Biochemist: The surface this nanobody covers is a set of strands, with a neighbouring loop and helix, on an HPF/RaiA family ribosome-associated protein from a Planctomycetota bacterium.

The target: MQIQINSPQIQLPDALREFIERNTTEHLGHHAGMLTRIEVHLSDTNANKGGVDKRCLMEARPRGMDPLVAEHEATEFKEAFKGALDKLQRVLEKRFGKLSARERGLTE

The starting nanobody, numbered sequentially: QVQLVESGGGLVQAGGSLRLSCAASGSIGKMILAGWYRQAPGKQREVVATSTSAGDTDYADSVKGRFTISRDNDKNTVDLQMNNLKPEDTADYYCRAYLQFGDEPLPEYWGQGTQVTVSS

Backbone model:
Amino acid sequence: MQIQINSPQIQLPDALREFIERNTTEHLGHHAGMLTRIEVHLSDTNANKGGVDKRCLMEARPRGMDPLVAEHEATEFKEAFKGALDKLQRVLEKRFGKLSARERGLTE
Amino acid sequence: QVQLVESGGGLVQAGGSLRLSCAASGSIGKMILAGWYRQAPGKQREVVATSTSAGDTDYADSVKGRFTISRDNDKNTVDLQMNNLKPEDTADYYCRAYLQFGDEPLPEYWGQGTQVTVSS
């Protein structure tokens, strides 16, 4: 599964990059056949004064379909990512969960 | 070239209602994620409600049950119905959207904002 991480205004530590790649694969990898890629966008809004100022936008690119997206804001990038991942996982399960059951022959 | 244009703000008494509307002008892109944010004086900007083209919605706890986000994909608009307004809802309200143009990355757009004032 292709995972692209974009953090144009942020020096992304290797540990956080590895965490993002591992958790995205672990939680979304079973959808890999339906997707051309996953994009992870990290930004620091700097608009917040001592509060929530980290944002993660995650987008899944299904073949022949519009992107499916989720985002989350938090005080730390790790938490912003985890929130976005959780939301995107729910979106993908809702969109593809019925298809997966049908593919397993569970149409009753 | 793409502009998000908000409308519907104004002054309203507590308990009242307003409907905010946001339209993408000069654009043929599809709103993949759109939402409303607000910022009161001296406070950080916060998310109020979001909606995706897949039909998922999310609300801040402080507005859940009172505000409703809705979309019109044909008109490329996103609206916020605000009911049972409280003085604490007083803020500048901003429309934000991610638009899709083919296979390009989803560019982010912000409106200029519309003021909502709720008097007691």

Structural biologist: The structures and binding effects here are all model predictions, so experiments might show something different.

Biochemist: Should I prioritize R96W+D103L+L106T when choosing binders to make?

Structural biologist: No, predicted binding falls sharply. All three sit in CDR3. Originally, binder R96 forms a salt bridge with target E71, L106 rests against target E59, and D103 grazes target R37 and R61. The variant has no reliable pose, and the blame cannot be divided.

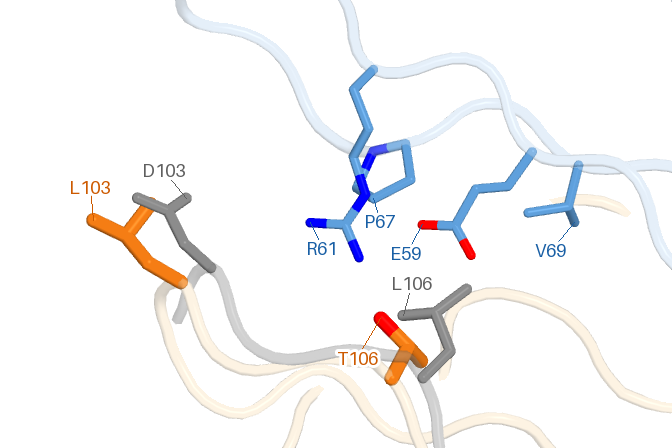
L106T and D103L overlaid on the earlier pose near target E59 and R61, with old side chains gray, new ones orange and target residues blue. Only one of the repeated predictions is pictured each time, with dashes for its possible hydrogen bonds; some don't hold up in repeat predictions, and the text doesn't count them.

Biochemist: How does R96H alone alter the interaction?

Structural biologist: It is predicted to weaken, with no dependable pose. Histidine is shorter and mostly uncharged, so it probably loses the bridge to target E71. That bridge seems to outweigh arginine's closeness to the positive target R55.

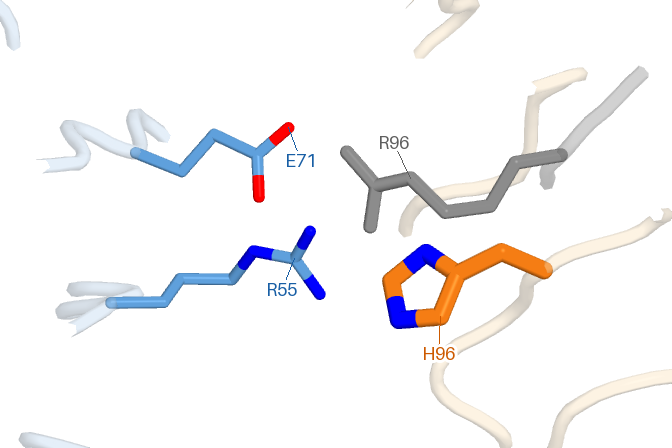
R96H beside target R55 and E71.

Biochemist: Would the nanobody bind better or worse after L33S?

Structural biologist: Neither, it should be similar, so leucine stays. In CDR1, packing against target V69 and E71 gives way to a hydrogen bond with E71. The pose shifts, and binder framework residue Y37 moves its hydrogen bond from target E71 to R55. Gains and losses may cancel.

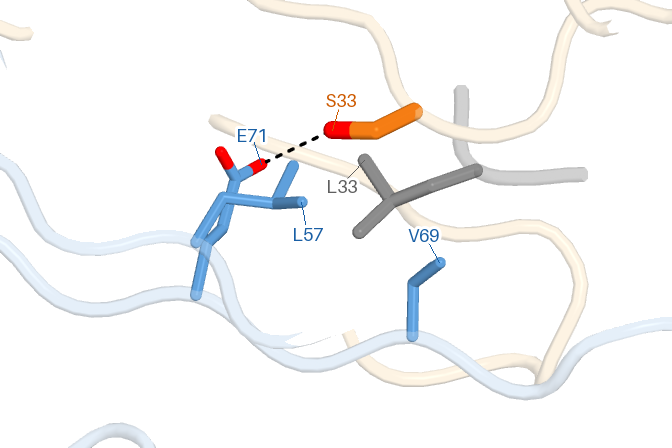
L33S near target L57, V69 and E71.

Biochemist: Does S53T+R96L+L106I make it stickier?

Structural biologist: No, it is modelled as far less sticky and cannot be placed reliably. Binder S53 in CDR2 originally just brushes target P67. Leucine cannot replace R96's salt bridge, a plausible cause, though reshaping L106 against target E59 may also matter.

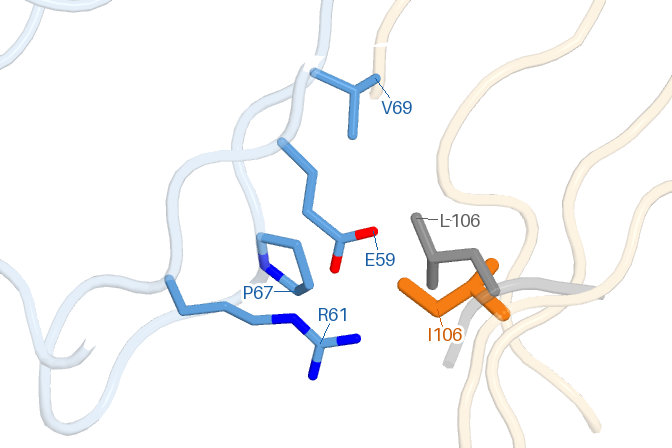
L106I overlaid on the earlier pose near target E59 and R61.

Biochemist: Is K30S+T52D+P107E worth prioritizing?

Structural biologist: Not particularly; predicted binding is about unchanged, and it is not kept. Binder S30 loses lysine's bridge to target D66, D52 only grazes the target, and position 107 has no lasting contact either way. New contacts from CDR2 to target V69, V91 and K94 may compensate.

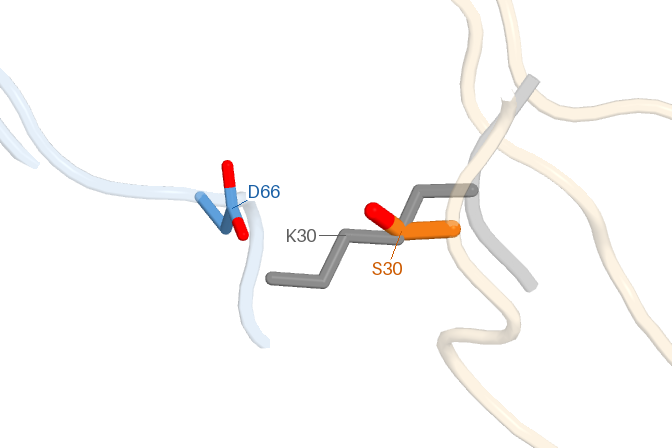
K30S beside target D66.

Biochemist: What does L33R+L106W do to the interaction?

Structural biologist: It is greatly diminished in the prediction, with no trustworthy pose. These leucines lie against target V69, E71 and E59. Larger side chains may crowd the strands, but neither substitution is isolated.

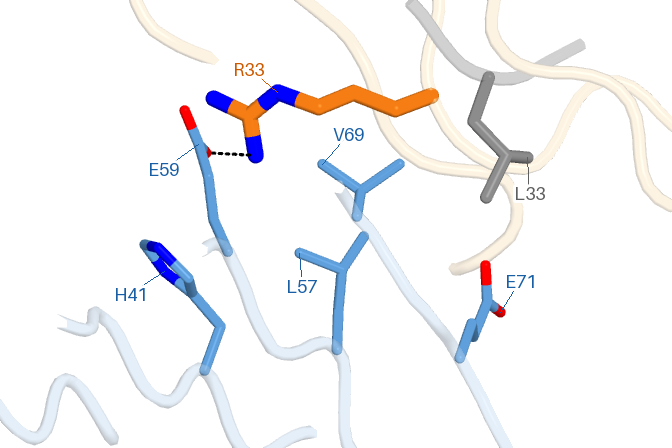
L33R near target L57, E59, V69 and E71.

Biochemist: Better or worse after K30R+L33Y?

Structural biologist: Worse, the model suggests, and the pose is uncertain. Arginine preserves the charge that pairs with target D66, so I suspect the bulky tyrosine beside target V69, where the smaller serine is tolerated.

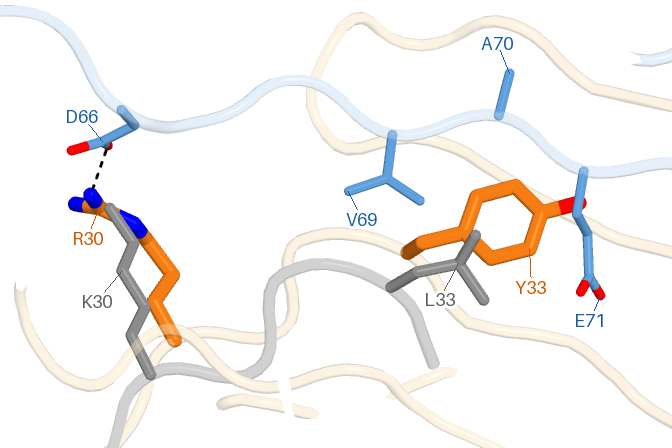
L33Y and K30R near target D66, V69 and E71.

Biochemist: Does D103G+P105R make it stickier?

Structural biologist: Yes, it is predicted to be stickier and becomes the best design so far. Both CDR3 positions only graze target R61, before and after, so their contacts explain little. Binder E104 gains a bridge to target R37, though it also approaches the negative E39. Adding glycine and removing proline may let the loop settle differently.

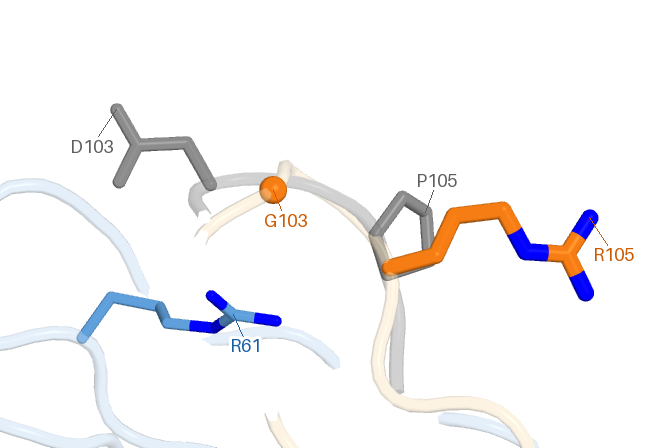
D103G and P105R beside target R61.

Biochemist: With those carried forward, should I prioritize L106V?

Structural biologist: No, computed binding drops steeply, and no convincing pose remains. Valine may be too short to pack against target E59. This single substitution suggests that replacing L106 could also have hurt the earlier combinations.

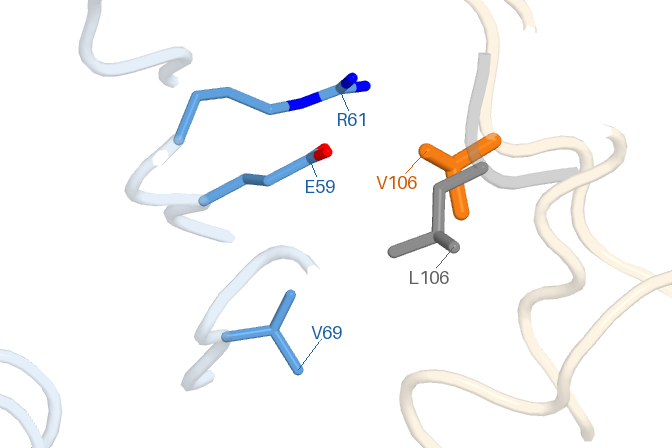
L106V near target E59, R61 and V69.

Biochemist: How does Q100T alter the interaction?

Structural biologist: The predicted interaction is enhanced, making this the best design so far. Threonine in CDR3 lies against target P67, as glutamine does. Elsewhere, binder T52 meets target V91 and binder D56 bridges to target R90, while E104 leaves target R37 and E39. The smaller side chain may help CDR2 seat against the helix.

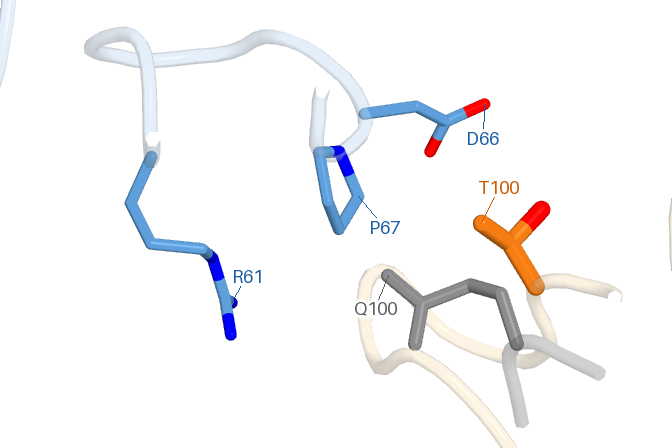
Q100T near target R61, D66 and P67.

Biochemist: Would that design bind better or worse after R105I+P107E?

Structural biologist: Worse, by prediction. Binder R105 now hydrogen-bonds to target H41, lies against L57 and forms a salt bridge with E59. Isoleucine keeps none of this. Position 107 still makes no lasting contact, so losing arginine is the likelier cause.

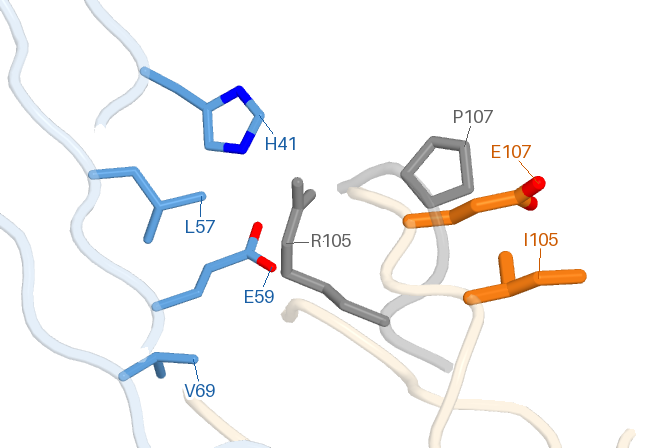
R105I and P107E near target H41, L57 and E59.

Biochemist: Is R96S+R105S stickier?

Structural biologist: No, it is expected to be much less sticky, with no reliable pose. Serines lack the reach and charge with which these arginines engage target E71 and E59, which probably explains the loss.

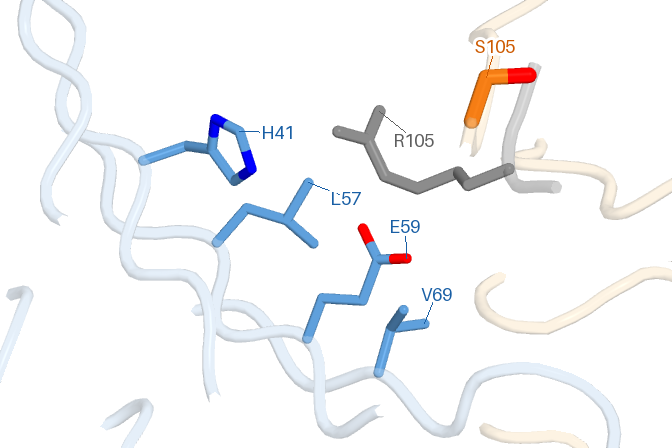
R105S overlaid on the earlier pose near target H41, L57 and E59.

Biochemist: Should I prioritize T52A+G55Q+D56E?

Structural biologist: Yes, predicted binding rises, and all three CDR2 substitutions join the best design so far. Binder position 52 moves its packing from target V91 to A70. The longer E56 retains bridges to target R90 and K94 and adds packing against R90 and V91, while position 55 still only brushes K94. Binder S53 also gains a backbone-to-backbone hydrogen bond with target V69. The fit seems closer, but no substitution earns sole credit.

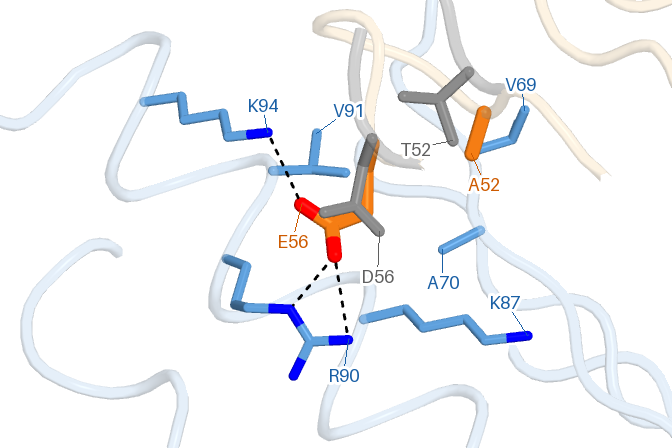
D56E and T52A near target A70, R90, V91 and K94.

Biochemist: How does S53P+T100I+R105P change the interaction?

Structural biologist: It is predicted to be much weaker, with an unresolved pose. Proline lacks the backbone NH and hydroxyl that S53 can offer target V69, and cannot replace R105's bridge to target E59. Either could hurt; the effect of I100 near target P67 cannot be separated.

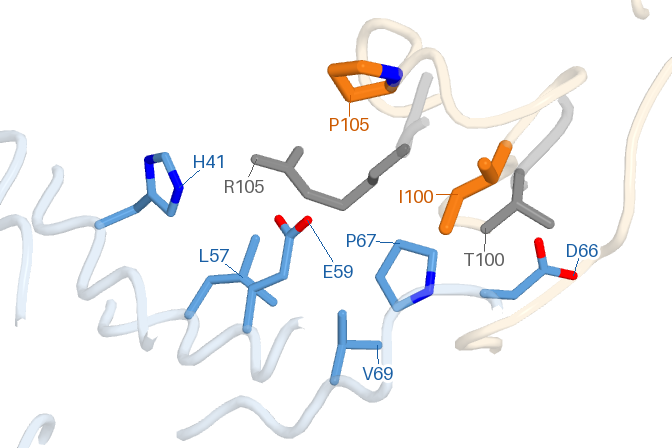
R105P and T100I overlaid on the earlier pose near target H41, E59 and P67.

Biochemist: Better or worse after K30N+R96D+R105M?

Structural biologist: Far worse in the model, which finds no dependable placement. The positive partners of target D66, E71 and E59 all disappear, and binder D96 may repel E71.

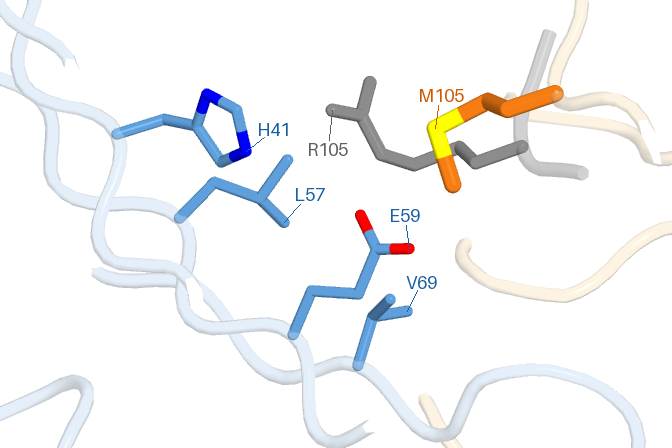
R105M overlaid on the earlier pose near target H41, L57 and E59.

Biochemist: Does S53R+E56D+E104R make it stickier?

Structural biologist: No, far less sticky by prediction. Binder R53 gains a bridge to target D66 but gives up serine's hydrogen bonds to V69. The shorter D56 loses the bridges to target R90 and K94, and R104 loses glutamate's bridge to target R61. Aspartate makes those helix bridges in earlier designs, so its length alone is an unlikely explanation.

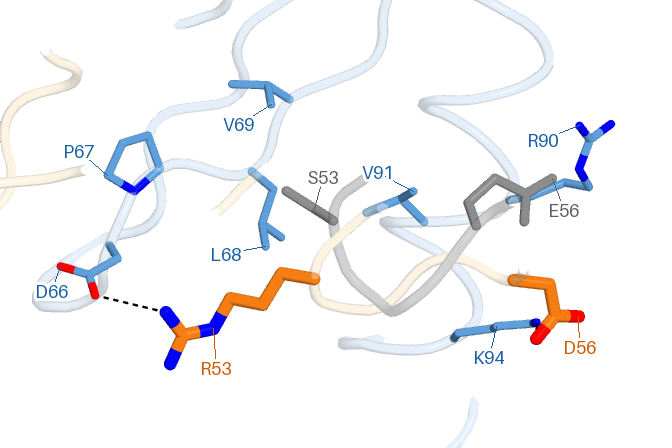
E56D and S53R near target D66, V69, R90 and K94.

Biochemist: Should I prioritize K30S alone?

Structural biologist: There is no particular reason to; computed binding is similar, and lysine stays. Its bridge to target D66 vanishes and seems dispensable, although a new hydrogen bond from binder Q44 to the backbone of target K49 may compensate.

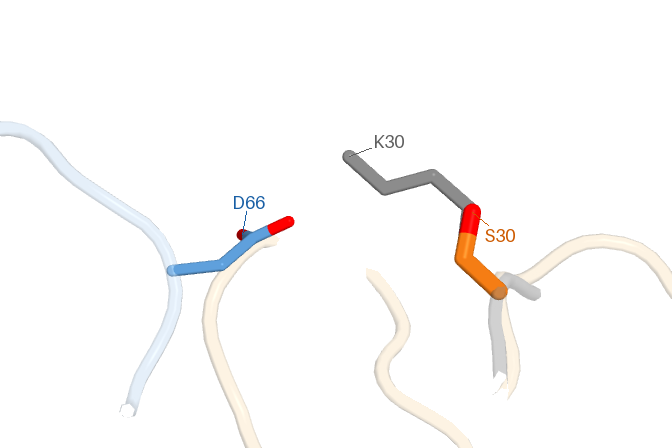
K30S next to target D66.

Biochemist: What does A52G+A54E+E108R do to the interaction?

Structural biologist: The modelled interaction is greatly diminished. Binder E54 gains a bridge to target R95, but G52 loses the packing against target A70, and R108 turns a salt bridge with target R55 into a meeting of positive charges. Those costs presumably dominate.

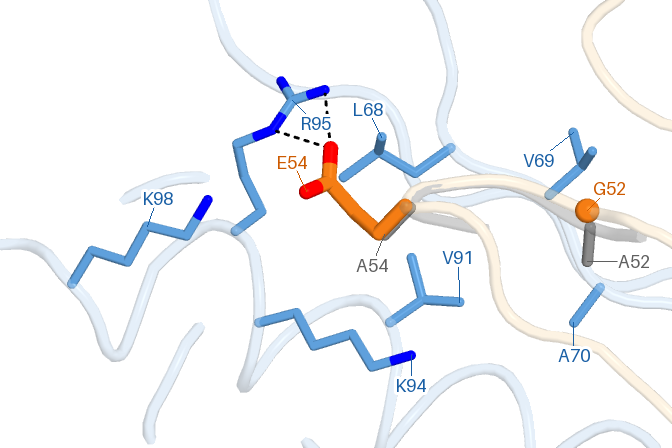
A54E and A52G near target A70, V91, K94 and R95.

Biochemist: Would it bind better or worse after I32L+S53F+T100I?

Structural biologist: Worse, according to the prediction. Binder L32 keeps contact with target V69, and I100 keeps target P67 while adding D66. F53 lies against target L68, V91 and R95 but loses serine's hydrogen bonds to V69, which the added packing may not repay.

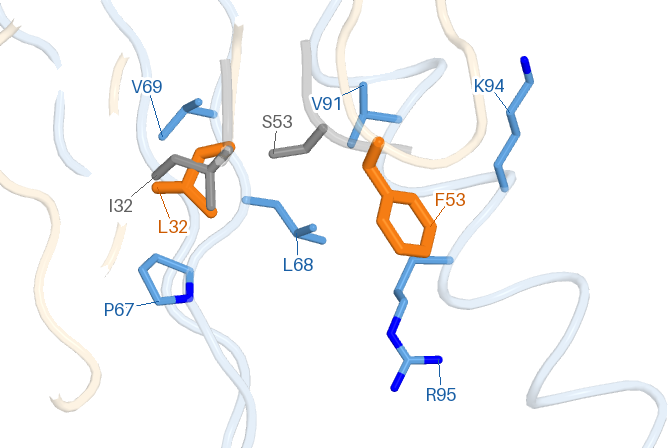
S53F and I32L near target L68, V69, V91 and R95.

Biochemist: Which design is best overall?

Structural biologist: The one carrying T52A+G55Q+D56E+Q100T+D103G+P105R. It has a confidently modelled interface and is predicted to bind far better than the start.

Its sequence: QVQLVESGGGLVQAGGSLRLSCAASGSIGKMILAGWYRQAPGKQREVVATSASAQETDYADSVKGRFTISRDNDKNTVDLQMNNLKPEDTADYYCRAYLTFGGERLPEYWGQGTQVTVSS

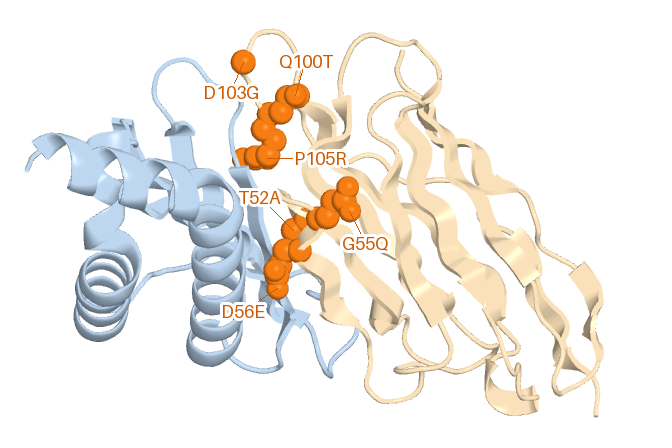
The final complex, with the target pale blue, the binder pale orange and side chains that differ from the start as orange spheres.

Biochemist: So what does this target want from a binder?

Structural biologist: Across the strands, the predictions favor matched charges: binder R96 with target E71, R105 with E59, E104 with R61, and E108 with R55. They also favor leucine at binder position 106. Single substitutions support R96, L106 and the compact T100 against target P67; most other preferences are inferred from combinations.

Against the helix, they favor acidic binder E56 and D58 facing target R90, K94 and K87. Nearby, small A52 and S53 suit the strand, with serine hydrogen-bonding to the backbone of target V69. Binder position 30 appears more forgiving. The predictions argue against bulk at 33 or 53, proline at 53, shortening L106, and removing or reversing the paired charges of CDR3.